# Editing a nanobody against CheE

The target is the chemotaxis protein CheE from Brevundimonas sp.: MSAVRKIYRTSPLAEKMAEPGGITVEEALTQAEAGLASHYDEAMATIRQRLSRLEYLAAEQRPETTAEVYAVAEKLLDLAGFFDTGPLHPAVSSLCDITDHMLHAGRWNWEAVTLHVTAMRLILEGGCRDDAASITLLQGLSRLTGHLRQERPAGA

The starting binder is a nanobody, numbered sequentially along its chain: QVKLQQSGGGLVQPGGSLRLSCAASESISRTIFAGWYRQAPGNQRELVATIFKDGGTFYADSVKGRFTISRDNAKNTVYLQMNNLEPGDTAVYYCNLLRYGEDDPLKLYWGQGTQVTVSS

Backbone model:
Amino acid sequence: MSAVRKIYRTSPLAEKMAEPGGITVEEALTQAEAGLASHYDEAMATIRQRLSRLEYLAAEQRPETTAEVYAVAEKLLDLAGFFDTGPLHPAVSSLCDITDHMLHAGRWNWEAVTLHVTAMRLILEGGCRDDAASITLLQGLSRLTGHLRQERPAGA
Amino acid sequence: QVKLQQSGGGLVQPGGSLRLSCAASESISRTIFAGWYRQAPGNQRELVATIFKDGGTFYADSVKGRFTISRDNAKNTVYLQMNNLEPGDTAVYYCNLLRYGEDDPLKLYWGQGTQVTVSS
């Protein structure tokens, strides 16, 4: 924060850029690129951690954690949508959409969560590439969610 | 409903080999994917290997080059060939598969688990 603001000082700072110890525009761009690369790696590490949490919740299947599944999925979507994560983004979006639907419908399906989390892990470990495996997984998730949205409400 | 029957585990010395089998009660030719997971005591279940309908495969880094997933549609069986086994491979191994039909929802099925122990 503070270092960035000092970089944006007035035009006489351009004169200081010719001095030893000042940075050039070229150096500033290189530093910005390095910072973005570091943020991507940190984002991917965070994505892996949140996916592991979802996997744990899907294995436990405790009724009181359904809202947490949605909350973790939403935080994962923020990162998957901001950075280029290929087919991981639509997989996470699908999880967010279906868990939101299930919470509002008052009916929860842990198999749907498990299938999404499984697909997300496979996509992630496959390098987030748009390949035949990822396409097949996304199609399967789409069919699953379409089916779940057509089911009768529980307790009706 | 698909039932998965696992076999082929056991006790083996380091450097040895085992072949795990996962026999399905119904045809596996239309399975979206089949996979193997493992769970060591006190740990969460982890992905080991996956084979997709089109024959594509994926392996966890810890087993890459040592394990091979395959399937035999005529026998409705998925295999995990495990070579050069290490003590760290000791776990209960679970197969799974994902299927769907024309009007059926997607279902994920799990085998009962097979113990693999690597010990001298």

All structures and binding outcomes here are predictions from modeled complexes, not measurements.

## Design 1: T57->A

The first edit, T57->A in the binder's CDR2 loop, is predicted to be neutral for binding. Neither threonine nor alanine makes steady contact with CheE here, so trimming the side chain to a methyl group appears to cost nothing. The starting sequence remains the working design.

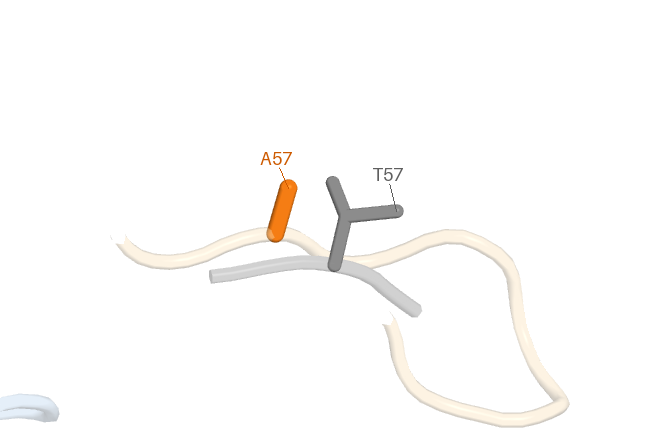
T57->A, with the old side chain in gray and the new one in orange; target residues, blue in these close-ups, are too distant to appear here. In every panel, a dashed line is a polar contact in that particular model; some don't hold up in repeat predictions, and the text doesn't count them.

## Design 2: F33->M and Y100->S

With F33->M and Y100->S in place, predicted binding is weaker than for the working design. The binder's F33, in CDR1, rests against target T118, L122 and L137. Its Y100, in CDR3, lies against target R143 and hydrogen-bonds to it.

The variant has no reliably modeled position on CheE, so its new contacts are unknown. Methionine is hydrophobic but flexible, and serine is far shorter than tyrosine, so either could plausibly fit less well than the ring it replaces. Both edits are dropped.

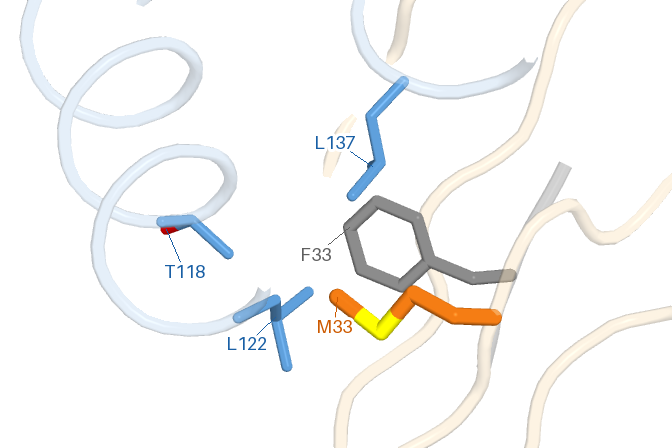
F33->M, shown with target T118, L122 and L137.

## Design 3: Y100->R and P105->A

The calculations indicate that Y100->R with P105->A disfavors complex formation. In the working design, these CDR3 residues meet target R143 and H147, respectively.

Again, the binder's placement is uncertain. Arginine at 100 would bring a positive charge toward the target's positive R143, while alanine at 105 gives up proline's ring and its restraint on the backbone. Either could be responsible, and neither is kept.

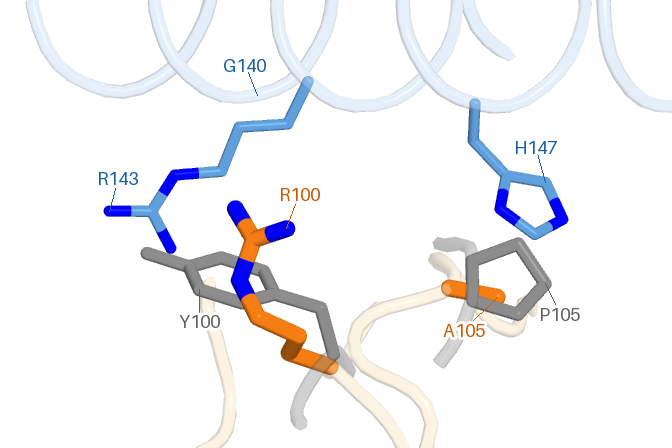
Y100->R and P105->A laid onto the earlier design's pose, with target G140, R143 and H147.

## Design 4: G56->N and Y100->F

With G56->N and Y100->F installed, the nanobody is expected to be a better binder. Position 56, in CDR2, has no steady contact with CheE before or after. At 100, removing the hydroxyl ends the hydrogen bond to target R143, but the ring stays against that arginine and now also touches target G140.

A glycine in a helix leaves room for a flat ring to approach closely, which may suit phenylalanine. The hydrogen bond seems dispensable, although an indirect contribution from the binder's N56 cannot be excluded. Both edits enter the working design.

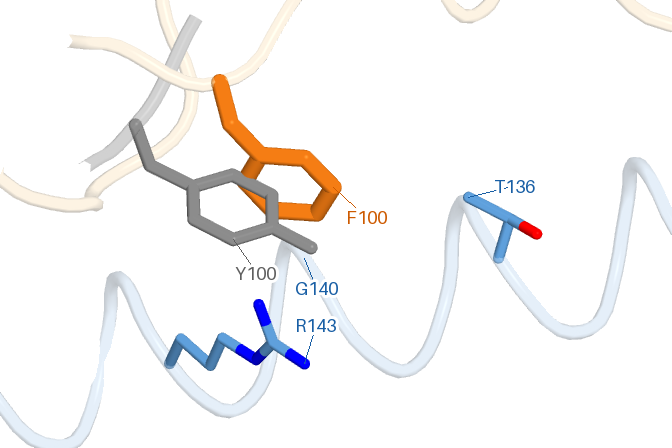
Y100->F beside target T136, G140 and R143.

## Design 5: F100->H and D104->E

Together, F100->H and D104->E are predicted to weaken binding sharply. The binder's F100 had been lying on target G140 and R143, while its CDR3 neighbor D104 had no steady partner.

No dependable binding geometry emerges for the variant. Glutamate keeps aspartate's charge, whereas histidine puts a smaller, more polar ring at a contact site. That makes histidine the likelier cause, though the pair cannot establish it. The working design is unchanged.

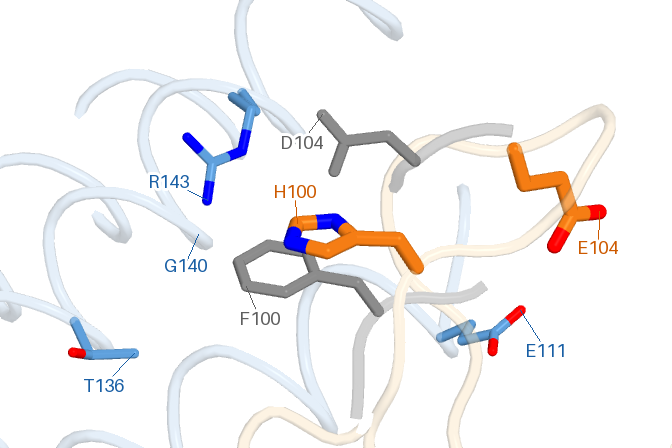
F100->H and D104->E, with target E111, T136, G140 and R143.

## Design 6: D104->S

Set against the working design, D104->S has the advantage in predicted binding. Serine, like the aspartate before it, makes no steady contact with CheE. Its neighbors gain some, however: binder F100 now reaches target T136, and binder P105 meets target R143.

This is a lone edit, so the improvement belongs to it. The contacts at 104 do not explain why, but serine may let CDR3 settle differently against the helix. D104->S is carried forward.

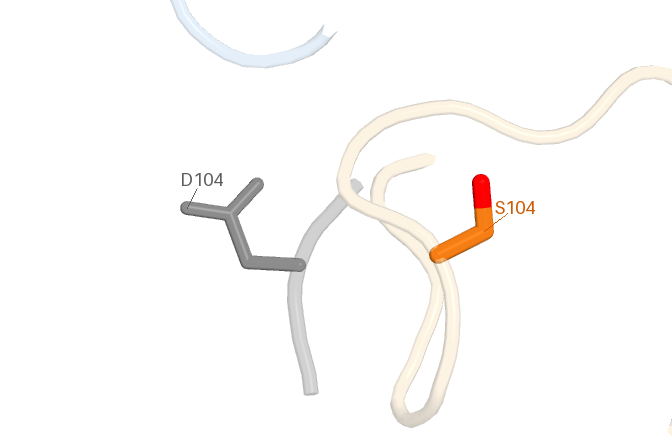
D104->S, with the old binder laid onto the new pose and no target residue near enough to draw.

## Design 7: F58->G and F100->W

The pairing of F58->G and F100->W is computed to destabilize binding. In CDR2, glycine loses the contact that the binder's F58 made with target E125. Tryptophan at 100 retains target T136, G140 and R143 and extends to Q139.

Elsewhere, the binder's framework L47 gains contact with target R121 and E125, and its Q44 hydrogen-bonds to the backbone of target S52, while binder F33 loses target L137. These added contacts do not translate into a better prediction. Losing the ring at 58 may be the cost, or tryptophan may fit awkwardly. Neither edit stays.

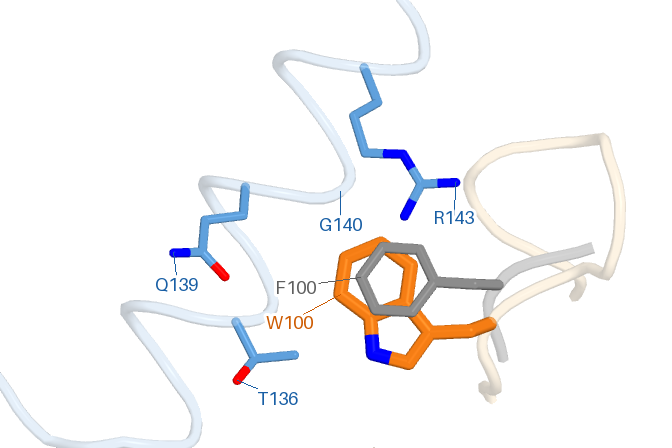
F100->W with target T136, Q139, G140 and R143.

## Design 8: F52->W and F100->I

With F52->W and F100->I in place, modeled binding falls below that of the working design. In CDR2, tryptophan keeps F52's contacts with target L122 and A133 and adds L137, which binder F33 loses. The hydrogen bond from binder Q44 to the target backbone appears here too.

Isoleucine at 100 only grazes target R143, where phenylalanine spanned T136, G140 and R143. This suggests that hydrophobicity alone is not enough, since a branched side chain lacks a ring's broad face. The extra bulk at 52 could also contribute. Both edits are set aside.

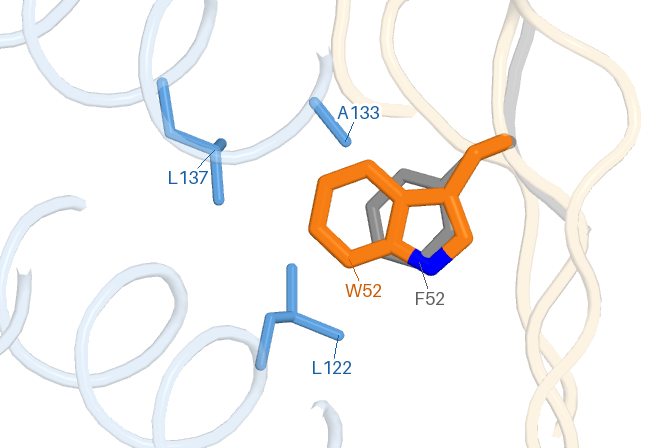
F52->W next to target L122, A133 and L137.

## Design 9: F100->N and P105->R

According to the calculations, F100->N with P105->R strongly disfavors the complex. The original binder residues together cover a stretch of target helix, with F100 on T136, G140 and R143, and P105 on R143, L144 and H147.

The variant cannot be placed with confidence. A short amide probably covers less surface than phenylalanine, and an arginine at 105 could be repelled by target R143. The working design keeps F100 and P105.

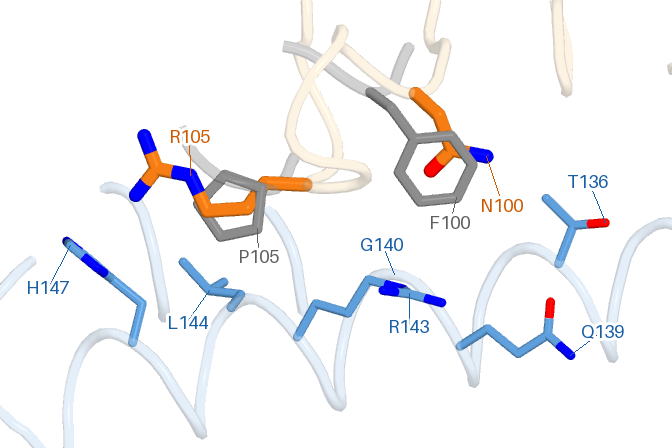
F100->N and P105->R, with target T136, Q139, G140, R143, L144 and H147.

## Design 10: F58->Y and P105->L

With F58->Y and P105->L installed, the nanobody is predicted to be a much better binder. Tyrosine at 58 still lies against target E125 and adds a hydrogen bond to it, a natural pairing of hydroxyl and carboxylate. Leucine at 105 keeps target R143 and H147 but no longer touches L144.

The backbone of binder S104 now hydrogen-bonds to target R143, perhaps because replacing proline frees the loop. Binder Q44 also bonds to the backbone of target S52. The salt bridge from binder K107 to target E111 disappears, so it seems nonessential. The credit cannot be divided between the edits, and both join the working design.

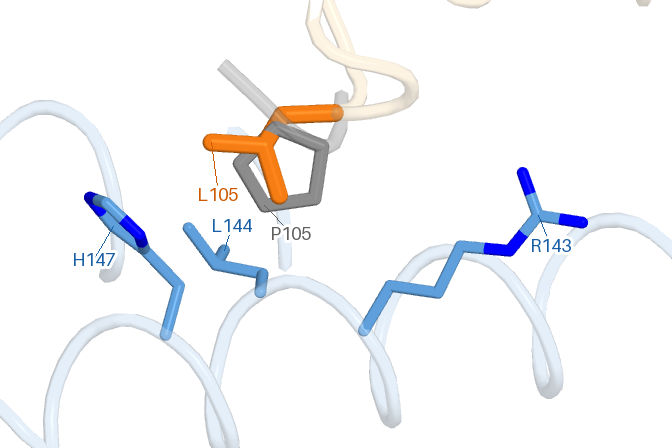
P105->L alongside target R143, L144 and H147.

## Design 11: F100->Q and L105->V

F100->Q and L105->V are together predicted to weaken binding greatly. Glutamine at 100 loses target T136 and G140 and hardly reaches R143. Valine, shorter than leucine, keeps target H147 but lets go of R143. The backbone hydrogen bond from binder S104 to R143 goes as well.

The likely problem is that CDR3 has largely released this one target arginine. Neither edit is kept.

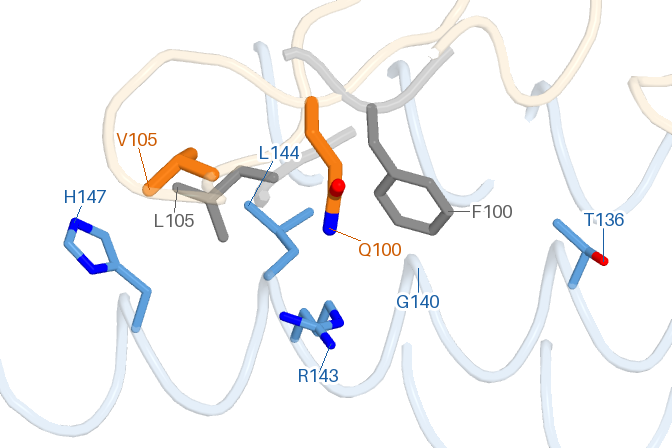
F100->Q and L105->V, with target T136, G140, R143, L144 and H147.

## Design 12: I32->V and F100->H

Comparing I32->V plus F100->H with the working design, the prediction favors the working design by a wide margin. The binder's I32, in CDR1, touches target T136, as does F100, and valine would shorten that reach.

The variant's position on CheE is too uncertain to read contacts from. Histidine at 100 has now accompanied a large drop with different partner edits, which strengthens the suspicion that it suits this site poorly. Both edits are discarded.

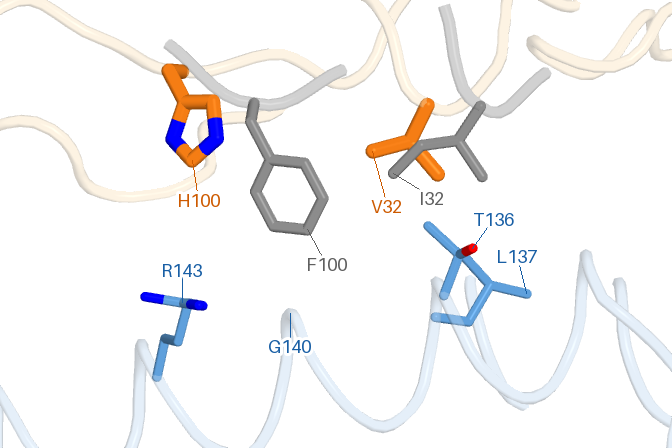
I32->V and F100->H, with target T136, L137, G140 and R143.

## Design 13: R30->S and S104->E

The combination of R30->S and S104->E comes out neutral for predicted binding. Position 30, in CDR1, has no steady target contact either way. Glutamate at 104 preserves the hydrogen bond to target R143, as one might expect of a bond made by the backbone.

A negative charge at 104 is thus tolerated in this setting, so the earlier gain from D104->S is hard to attribute to charge removal alone. The working design stays as it is.

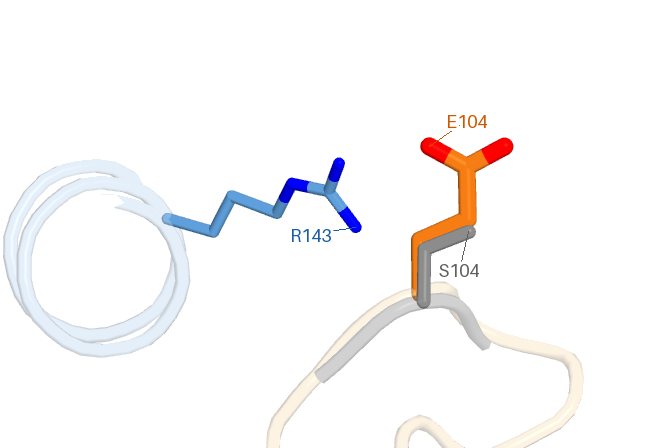
S104->E near target R143.

## Design 14: F33->L and L105->F

With F33->L and L105->F in place, binding is predicted to be far weaker. The edited residues keep their partners: target L122 for position 33, and target R143 and H147 for position 105. Framework L47 of the binder even gains contact with L122.

However, binder F100 slips off target T136, and binder S104 loses its backbone hydrogen bond to R143. A rigid ring at 105 may displace CDR3, or the smaller residue at 33 may change how the binder sits. Neither edit is carried forward.

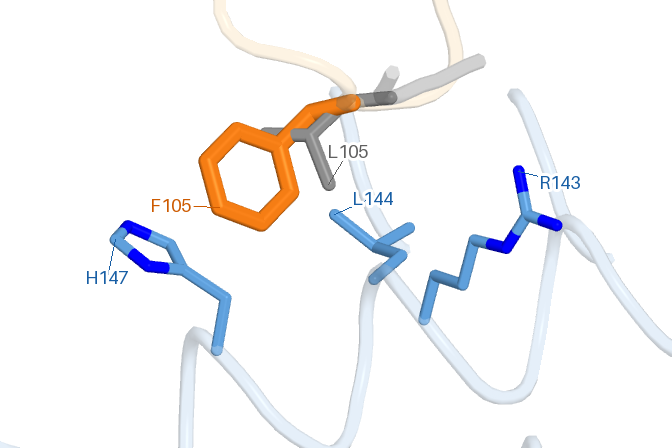
L105->F with target R143, L144 and H147.

## Design 15: F52->S and T57->A

The calculations indicate that F52->S with T57->A favors complex formation. Serine only brushes target A133, which the binder's F52 had rested on, and position 57 still has no steady contact. Binder I32 now meets target A133, and binder K53 meets A132 and A133. The hydrogen bond from binder Q44 to the target's S52 backbone is lost.

Removing the ring may let neighboring residues approach these small alanines. T57->A was neutral alone, which points toward F52->S, although that comparison used the starting sequence. Both edits are kept.

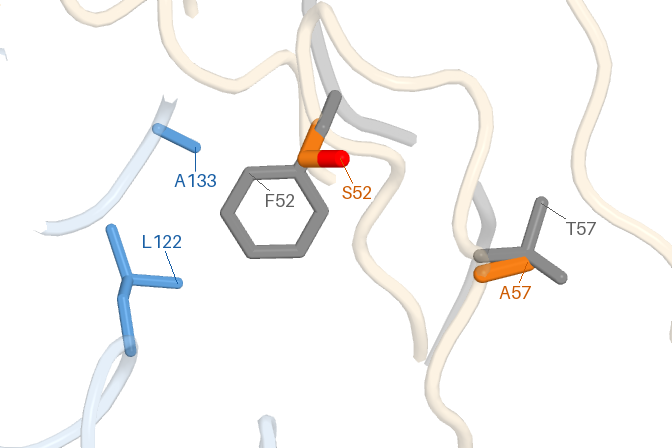
F52->S with target L122 and A133.

## What CheE wants from a binder

Design 15 is the best overall, with a confidently modeled interface and far better predicted binding than the start. It carries F52->S, G56->N, T57->A, F58->Y, Y100->F, D104->S and P105->L.

Its sequence is: QVKLQQSGGGLVQPGGSLRLSCAASESISRTIFAGWYRQAPGNQRELVATISKDGNAYYADSVKGRFTISRDNAKNTVYLQMNNLEPGDTAVYYCNLLRFGEDSLLKLYWGQGTQVTVSS

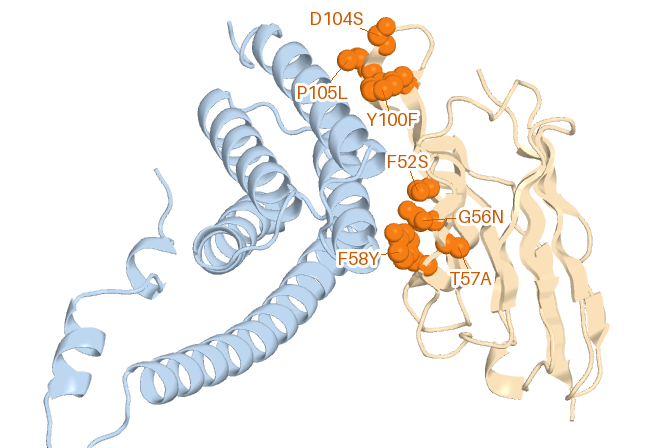
The final complex, with the target in pale blue, the binder in pale orange and side chains that differ from the start as orange spheres.

The predictions favor a CDR3 that lies along the target helix from T136 to H147. That means phenylalanine at binder position 100, over target G140 and R143, and leucine at 105, against R143 and H147. Serine works at 104, where the backbone bonds to R143.

They also favor hydrophobic cover for the neighboring surface. Binder I32, F33 and L98 gather around target L137, with F33 also on L122, while binder L106 and L108 meet target L115. In CDR2, the preference is for tyrosine at 58, beside target E125, and apparently a small residue at 52. In the final model, binder K53 sits against target A132 and A133 and hydrogen-bonds to T136.

The predictions argue against small, branched, charged or strongly polar replacements at 100, and against stripping the ring from 33 or 58. Designs with alanine, valine, arginine or phenylalanine at 105 also fare worse. These warnings all come from paired edits, so they are firmest where the pattern repeats, above all at position 100.